# Fitting a nanobody to a desulfoferrodoxin domain

A lone lysine stands out at this site, a positive charge among acidic, polar and hydrophobic residues, most of them on β-strands. It belongs to our target, the desulfoferrodoxin ferrous iron-binding domain-containing protein of Omnitrophica WOR_2 bacterium SM23_72, of which we may be seeing a single domain. Our binder is a nanobody of 123 residues. Every structure and binding change here is a computational prediction, not an observation.

Target sequence: MKKLFLCLLMFSFTATALAHSPTHIEVSFNRETKILAAKIIHPVEKPSNHYIERVEIFLNGSKILRHEISRQDTENEQVVLYLIPDVKTGDELSVRAYCSITGEKEKKIKIE

Starting nanobody: QVQLQESGGGLVQAGGSLRVSCAASGRTFLVSSMAWFRQAPGKEREFLAAMAFNNKPTYGDSVRGRFTISRDYAKNSVDLQLDGLRPEDTAVYYCAANFFSDFLDPDAPFQYWGQGTQVTVSS

Predicted structure:
Amino acid sequence: MKKLFLCLLMFSFTATALAHSPTHIEVSFNRETKILAAKIIHPVEKPSNHYIERVEIFLNGSKILRHEISRQDTENEQVVLYLIPDVKTGDELSVRAYCSITGEKEKKIKIE
Amino acid sequence: QVQLQESGGGLVQAGGSLRVSCAASGRTFLVSSMAWFRQAPGKEREFLAAMAFNNKPTYGDSVRGRFTISRDYAKNSVDLQLDGLRPEDTAVYYCAANFFSDFLDPDAPFQYWGQGTQVTVSS
């Protein structure tokens, strides 16, 4: 009885902690306006308590932007937009998004 | 509140050209995907062209090579240049758009529609 109770507690705790990463990031860059757009898919029940807390942008491996967020746009997603005027053909942009509880996701695009 | 306003329709002879424009208001034009459709009386609505957020165009098969979509940030519009017009191109031309949460999803149905502009091509 004690061993079964302990297994249930450990399973519940670990499952809850691991299920918080964003599921998908859609990224697009507009070469004319220099706007990077990202839609971060992150299903949550309470966007004020559980949200994408931070987005970091990397240009060719160097972090160029850090954005702190205090609540999520909707129960399903966070949308972010950044003006990045120094982007050139051949550059790589990376969007990294962090959950307020735990977990992260990264998406890279190459600028053609 | 998003509003789409089409303009530039009218009467033109076969072989002629028209330019139809769709201006967006009440929302940020910079973060949009926009498209043109048409509908003739008694026919299904037909996809013509779309302009993605990153300005990559796509075209319907029936109009490829004759119609050209473009985006004009100075006018906050997406325009469709109609060349080589034929009597069968006679229809109401509709602008459609997605903003914000749907603008990056190529499979999302369009949520915002204009009232349409009539294009009539005489023989």

Numbering runs sequentially along each chain, without an antibody scheme. Substitutions are always in the binder, and each mutant is built on and compared with the baseline, the best design so far.

At the start, the binder's Phe53 in CDR2 lies against target Ser28, Phe29, Asn30, Ile35 and Ala37. Its CDR3 reaches the lysine, target Lys39, and its CDR1 touches target Leu81. Framework Tyr73 hydrogen-bonds to target Asn30 and rests on Glu32 and Thr33.

## Mutant 1

Besides its packing, binder Phe53 makes a backbone hydrogen bond to target Asn30. Leu104, in CDR3, rests on target Glu26, Ala37 and Ala38. Is p.Phe53Tyr + p.Leu104Pro predicted to be the better binder?

No, it is predicted to be far worse, with no reliable placement on the target. Tyrosine's hydroxyl may crowd the ring's resting place, or proline may distort CDR3. We cannot separate the two.

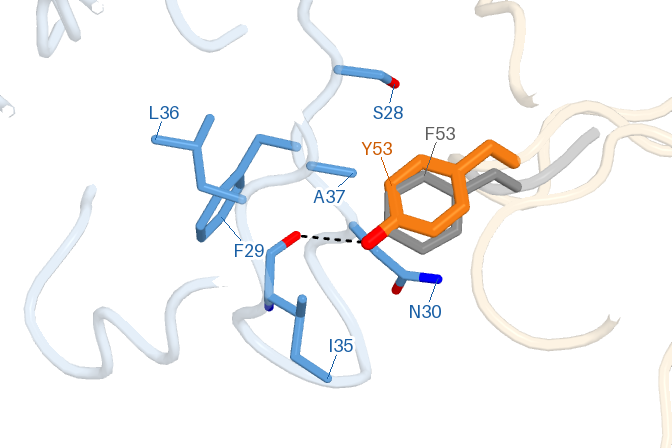
The p.Phe53Tyr substitution near target Ser28, Phe29, Asn30, Ile35 and Ala37, with the old side chain gray, the new one orange and target residues blue. Dashes in these pictures mark polar contacts in a single prediction; the description keeps to bonds found in a majority of the models.

## Mutant 2

In CDR1, Val31 touches target Leu81; in CDR2, Asn55 hydrogen-bonds to target Glu32; Leu104 covers the target's alanines. What should we expect of p.Val31Leu + p.Asn55Gly + p.Leu104Phe?

Binding is likely much impaired. Leu31 still meets Leu81, but Gly55 only grazes target Asn30 and Phe104 finds no lasting partner. The binder moves, gaining a hydrogen bond from its Asp102 to target Ser28 while losing contacts with target Phe29, Ala37 and Lys39. That bond seems poor compensation.

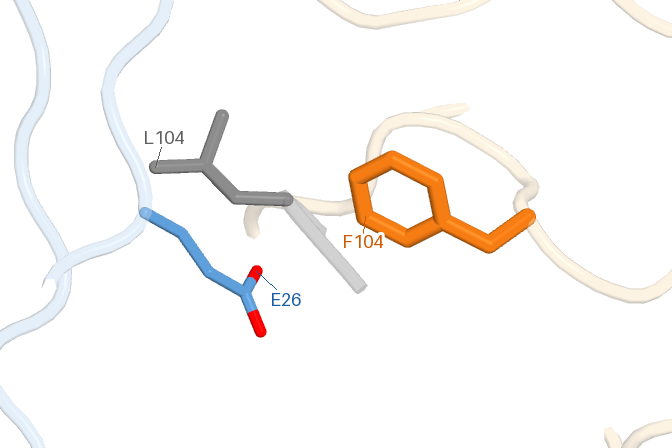
The p.Leu104Phe substitution near target Glu26.

## Mutant 3

Within CDR3, Ser101 makes a backbone hydrogen bond to target Lys39, and Phe103 leans on target Ala37. How would p.Ser101Arg + p.Phe103Met change the interaction?

It would strengthen it, by prediction, and this becomes the baseline. Arg101 keeps the backbone bond, forms salt bridges with target Asp73 and Glu77, and lies along Thr74, Glu77 and Val79. Met103 merely brushes target Ala37 and Leu81, while Leu104 now also packs against Lys39. A long, positive side chain reaching an acidic patch is the plausible explanation, though methionine's share is unknown.

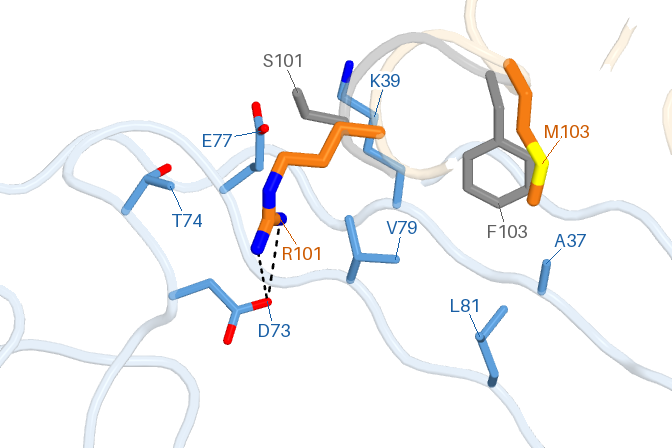
The p.Ser101Arg + p.Phe103Met substitutions among target Ala37, Lys39, Asp73, Thr74, Glu77, Val79 and Leu81.

## Mutant 4

Phe53 spans the target patch from Ser28 to Ala37, and Phe100, in CDR3, covers target Val79 and Leu81. Is p.Phe53Ile + p.Phe100Leu positive, negative or null for affinity?

Strongly negative, most likely, and no dependable complex emerges. Both new side chains are hydrophobic, so greasiness alone appears insufficient. One or both positions may need a ring's broad face.

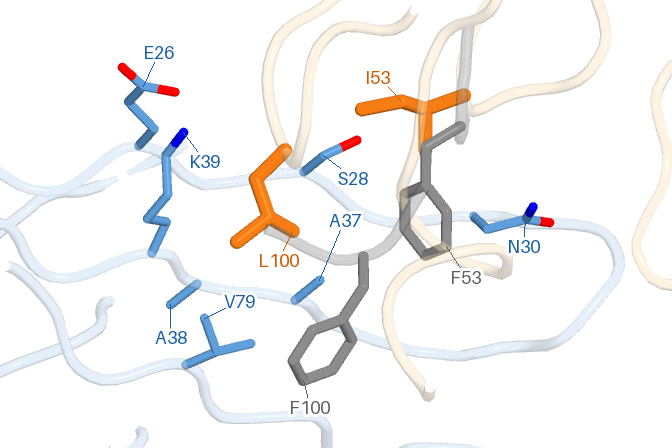
The p.Phe53Ile + p.Phe100Leu substitutions near target Ser28, Asn30, Ala37, Lys39 and Val79.

## Mutant 5

Beside Phe53, binder Asn54 skims target Ser28, Phe29 and Asn30. Leu104 sits against target Glu26, Ala37, Ala38 and Lys39. Which way does p.Phe53Ile + p.Asn54Thr + p.Leu104Asp shift affinity?

Downward; predicted affinity drops sharply, and the binding mode is uncertain. Besides the loss of the ring, aspartate brings a negative charge toward target Glu26 and the alanine methyl groups, probably a poor match despite the nearby lysine.

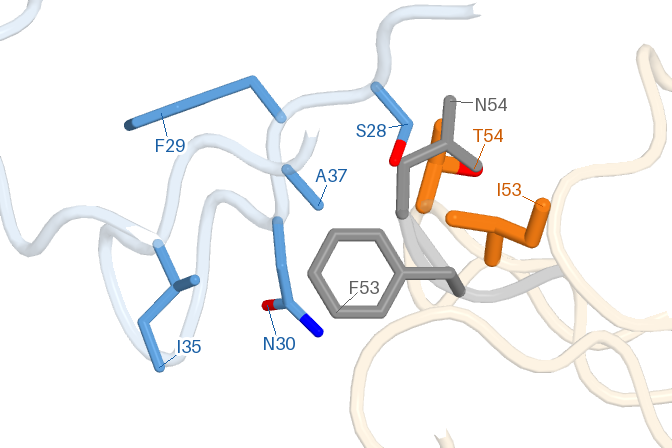
The p.Phe53Ile + p.Asn54Thr substitutions beside target Ser28, Phe29, Asn30, Ile35 and Ala37.

## Mutant 6

Arg101 pairs with target Asp73 and Glu77, while Phe53 lies on the patch around target Ile35. Does p.Phe53Thr + p.Arg101Lys improve on the baseline?

No, modelled binding declines steeply, leaving no trustworthy pose. Lysine preserves the charge, whereas threonine gives up most of the ring's surface. That makes position 53 the likelier cause, without clearing lysine.

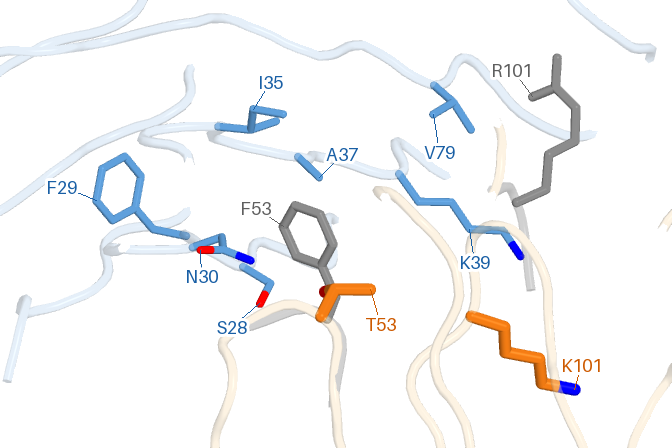
The p.Phe53Thr + p.Arg101Lys substitutions near target Phe29, Asn30, Ile35, Lys39 and Val79.

## Mutant 7

Phe53 and Leu104 both touch target Ala37, one from CDR2 and the other from CDR3. Is p.Phe53Tyr + p.Leu104Val predicted to bind better?

No, far worse by prediction, and its position on the target is unresolved. Both substitutions look conservative, yet tyrosine adds a polar group and valine shortens the reach. This time no proline is available to blame.

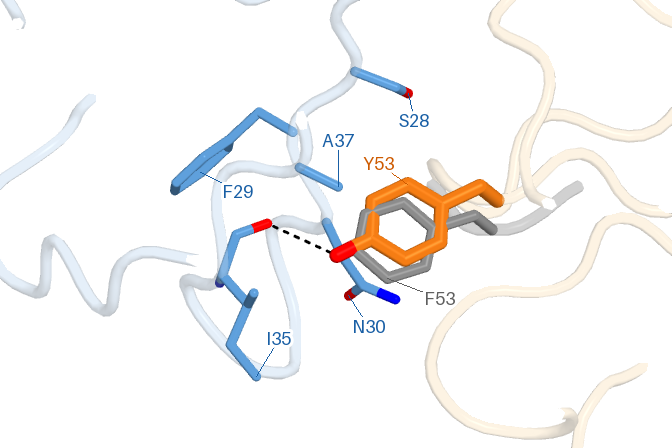
The p.Phe53Tyr substitution beside target Ser28, Phe29, Asn30, Ile35 and Ala37.

## Mutant 8

Along CDR3, Arg101 holds the target's acidic pair, Asp102 grazes target Lys39, and Leu104 covers target Ala37 and Ala38. What outcome do we expect from p.Arg101Gly + p.Asp102Leu + p.Leu104Ala?

Binding is likely impaired relative to the baseline. Gly101 and Ala104 make no persistent contact, but Leu102 settles on target Glu26, Ser28 and Ala37, partly where Leu104 had been. This surface seems to welcome a leucine, which may cushion the loss of the salt bridges.

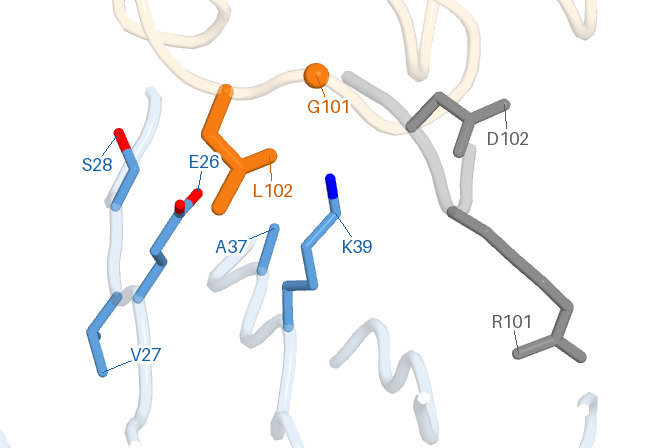
The p.Asp102Leu + p.Arg101Gly substitutions near target Glu26, Val27, Ser28, Ala37 and Lys39.

## Mutant 9

The rings of Phe53 and Phe100 lie on target Ile35 and Val79, respectively, and on their neighbours. How would p.Phe53Gly + p.Phe100Leu alter the interaction?

It is predicted to weaken it greatly, and no convincing arrangement is found. Glycine removes the side chain and loosens the backbone, which could cost both the packing and the hydrogen bond to target Asn30. The effect of Leu100 remains entangled with that.

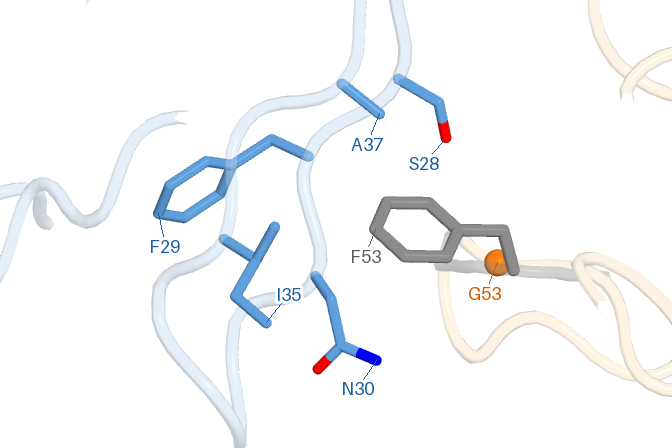
The p.Phe53Gly substitution near target Ser28, Phe29, Asn30, Ile35 and Ala37.

## Mutant 10

Phe53 and, more faintly, Asn54 touch target Ser28 through Asn30, while Arg101 bridges to target Asp73 and Glu77. How would you rate p.Phe53Ile + p.Asn54Asp + p.Arg101Ile for affinity?

Heavily negative, most likely, with the docking left in doubt. Isoleucine can supply neither a flat ring nor a salt bridge, and the net charge moves in the negative direction, presumably unhelpful at an acidic site.

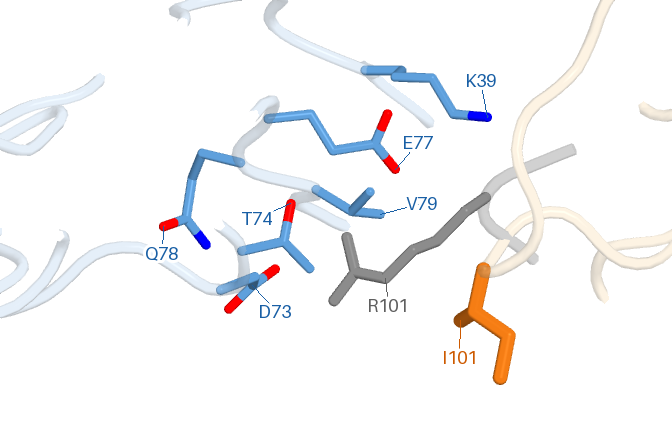
The p.Arg101Ile substitution near target Lys39, Asp73, Thr74, Glu77 and Val79.

## Mutant 11

Leu30, in CDR1, brushes target Thr33, and Asn55 now only skims target Asn30 and Glu32. Leu104 packs between target Glu26 and Lys39. In which direction does p.Leu30Asn + p.Asn55Arg + p.Leu104Thr move affinity?

Far downward, according to the prediction, which yields no secure pose. Arginine near target Glu32 sounds attractive but does not rescue this combination. The shorter, more polar Thr104 is a reasonable suspect, since it replaces the best-packed residue of the three.

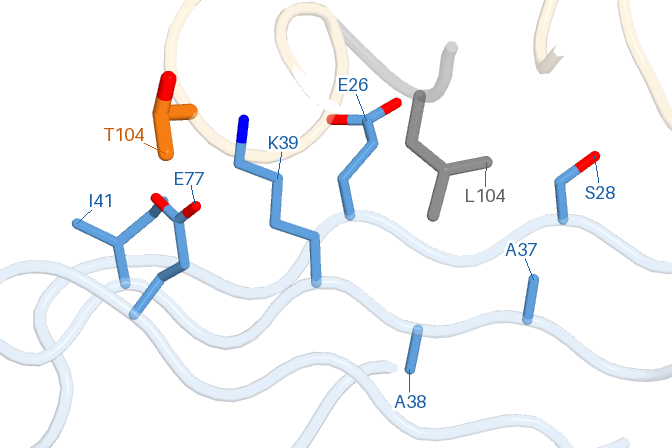
The p.Leu104Thr substitution near target Glu26, Ala37, Ala38 and Lys39.

## Mutant 12

Asn55 lies lightly against target Asn30 and Glu32, Arg101 engages the target's acidic pair, and Leu104 covers its alanines. Does p.Asn55Asp + p.Arg101Asn + p.Leu104Phe bind better than the baseline?

No, computed binding falls a long way, although many contacts survive. Asp55 hydrogen-bonds to target Asn30, and Phe104 keeps leucine's partners. Asn101 retains the backbone bond to target Lys39, touches Val79 and hydrogen-bonds to Glu77, but the salt bridges are gone. Charge may therefore matter more than contact alone, especially with a new acid near target Glu32.

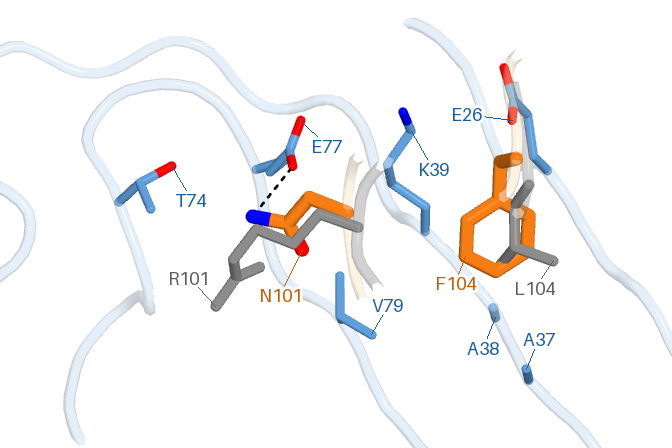
The p.Arg101Asn + p.Leu104Phe substitutions among target Glu26, Ala37, Ala38, Lys39, Glu77 and Val79.

## Mutant 13

Val31 meets target Leu81, Asn54 grazes the stretch around target Phe29, and Leu104 rests on target Ala37 and Ala38. Is p.Val31Trp + p.Asn54Arg + p.Leu104Pro predicted to be the stronger binder?

No, it is predicted to be much weaker and cannot be placed with confidence. Phe53 is intact, so that ring alone does not suffice. Two bulky newcomers may crowd the interface, and proline may reshape CDR3.

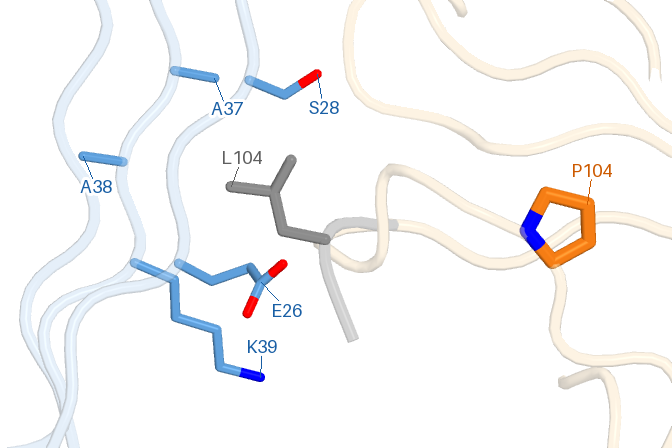
The p.Leu104Pro substitution near target Glu26, Ala37, Ala38 and Lys39.

## Mutant 14

Binder Leu30 brushes target Thr33, Thr58 in CDR2 has no regular partner, and Asp102 grazes target Lys39. What do we expect from p.Leu30Gly + p.Thr58Lys + p.Asp102Gly?

Binding is likely severely impaired, with no well-defined complex. The slim contacts of the old residues do not explain this. Perhaps the two glycines leave the loops too flexible to present their other side chains.

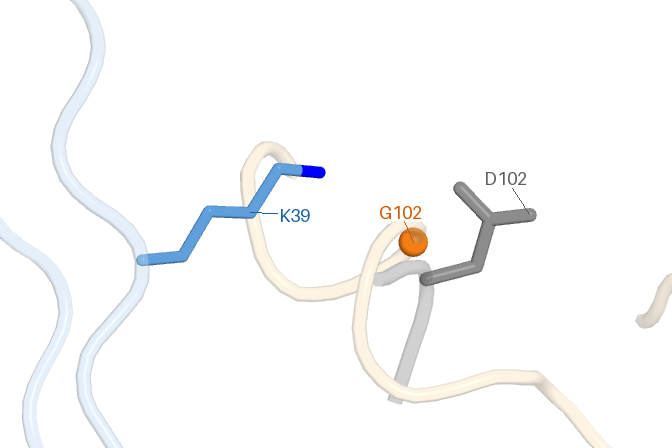
The p.Asp102Gly substitution beside target Lys39.

## Mutant 15

Binder Leu30 just reaches target Thr33, Phe100 covers target Val79 and Leu81, and Pro106 in CDR3 makes no sustained contact. How would p.Leu30Val + p.Phe100Tyr + p.Pro106His change the interaction?

It is predicted to strengthen it, and we carry all three forward as the baseline. Val30 lightly touches target Thr33 and Ile35, Tyr100 keeps the ring's partners, and His106 has no steady partner either. Such similar contacts do not explain the gain. Subtler packing or loop shape might, but no single substitution can claim it.

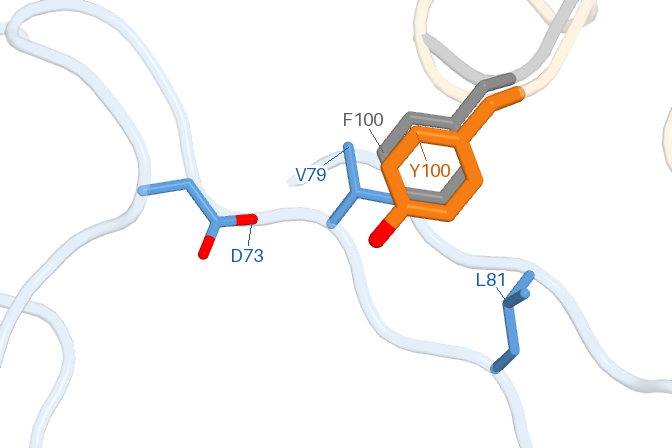
The p.Phe100Tyr substitution near target Asp73, Val79 and Leu81.

## Mutant 16

Phe53 presses on target Ser28, Phe29, Asn30, Ile35 and Ala37, with Asn54 at the edge of that patch. Is p.Phe53Gln + p.Asn54Gly positive, negative or null for affinity?

Very negative, most likely, and no credible pose results. Glutamine could in principle hydrogen-bond to the target's serine or asparagine, but it probably covers the hydrophobic surface poorly. Glycine may also slacken CDR2.

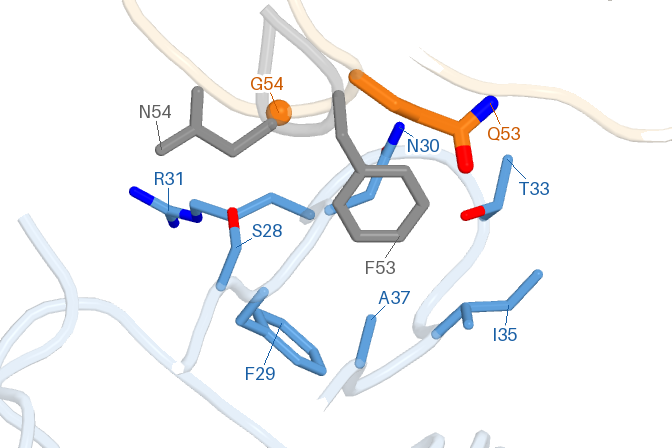
The p.Phe53Gln + p.Asn54Gly substitutions near target Ser28, Phe29, Asn30, Ile35 and Ala37.

## Mutant 17

Phe53 lies over target Ile35 and its neighbours, and Tyr100 over target Val79 and Leu81. Which way does p.Phe53Ser + p.Tyr100Arg push affinity?

Downward; expected affinity plunges, and the binder has no clear placement. Serine probably leaves a gap, while arginine brings charge to a hydrophobic spot. An acidic site need not reward positive charge everywhere.

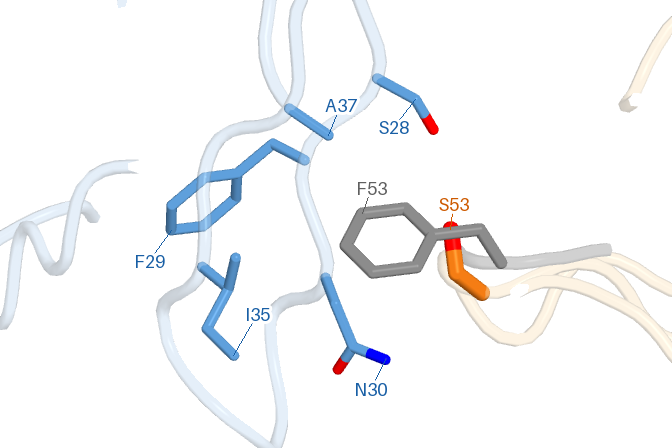
The p.Phe53Ser substitution beside target Ser28, Phe29, Asn30, Ile35 and Ala37.

## Mutant 18

Binder Val30 skims target Thr33 and Ile35, and Phe53 shares that isoleucine. Does p.Val30Ser + p.Phe53Thr improve binding over the baseline?

No, predicted binding declines markedly, again without a reliable pose. Both substitutions withdraw hydrophobic surface from target Ile35. Thr53 has now fared badly with two different companions, which points toward the missing ring.

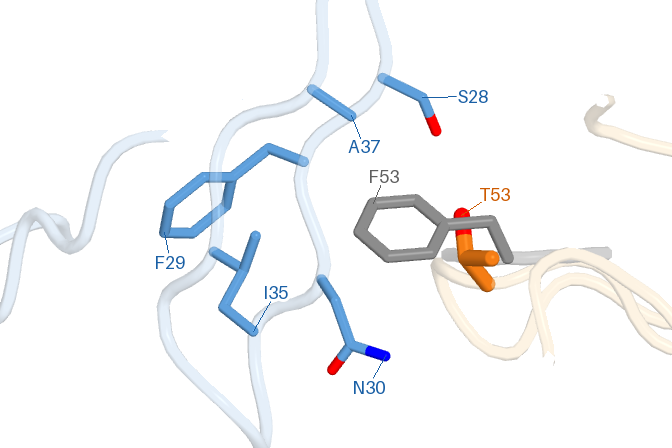
The p.Phe53Thr substitution near target Ser28, Phe29, Asn30, Ile35 and Ala37.

## Mutant 19

Val31 and Tyr100 share target Leu81. Tyr100 and Arg101 both touch target Val79, and the arginine bonds to Lys39, Asp73 and Glu77. Is p.Val31Ile + p.Tyr100Phe + p.Arg101Leu predicted to be the better binder?

No, the prediction is far worse, and the binder changes position. Ile31 keeps target Leu81, but Phe100 holds only Val79. Leu101 moves onto target Glu26, Ala37 and Ala38, and Leu104 loses both alanines. Phe100 served in earlier baselines, so the likelier cause is losing the charge that may hold CDR3 in register.

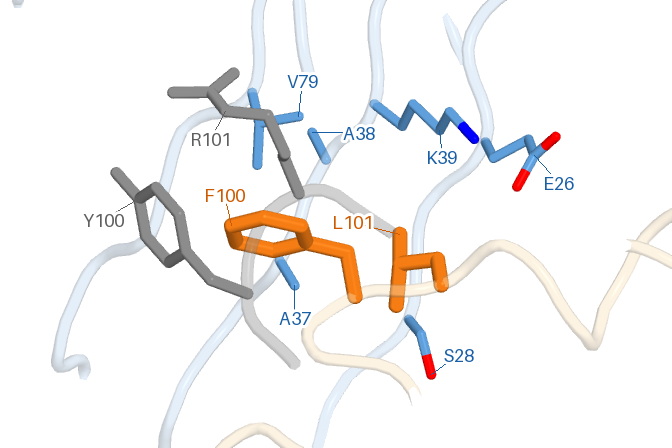
The p.Arg101Leu + p.Tyr100Phe substitutions near target Glu26, Ala37, Ala38, Lys39 and Val79.

## What does this target want?

The best design is mutant 15, which differs from the start by p.Leu30Val + p.Phe100Tyr + p.Ser101Arg + p.Phe103Met + p.Pro106His. It is predicted to bind far better than the starting nanobody, with a confidently modelled interface.

Final nanobody: QVQLQESGGGLVQAGGSLRVSCAASGRTFVVSSMAWFRQAPGKEREFLAAMAFNNKPTYGDSVRGRFTISRDYAKNSVDLQLDGLRPEDTAVYYCAANFYRDMLDHDAPFQYWGQGTQVTVSS

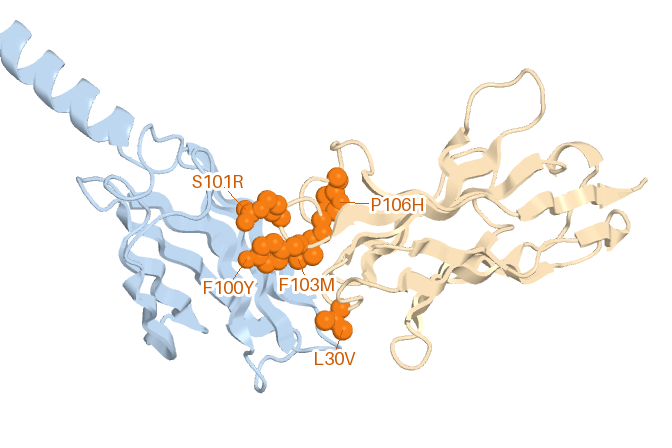
The whole final complex, with the target pale blue, the binder pale orange and the side chains that differ from the start as orange spheres.

The predictions favor phenylalanine at binder position 53, lying on target Ser28, Phe29, Asn30, Ile35 and Ala37, with a backbone bond to Asn30. Every mutant that replaces it, even with tyrosine, loses a reliable pose. In CDR3 they favor an aromatic ring at 100 over target Val79 and Leu81, arginine at 101 for target Asp73 and Glu77 with its backbone bonded to Lys39, and leucine at 104 on target Glu26, Ala37 and Ala38.

Around this core, the best design keeps a small hydrophobic Val31 against target Leu81, Asn55 hydrogen-bonded to target Glu32, and framework Tyr73 bonded to target Asn30.

Because the substitutions always come in combination, each preference is an inference. With that caution, the predictions argue against giving up either ring, neutralizing position 101, changing the size or polarity of Leu104, or putting glycine into the binding loops.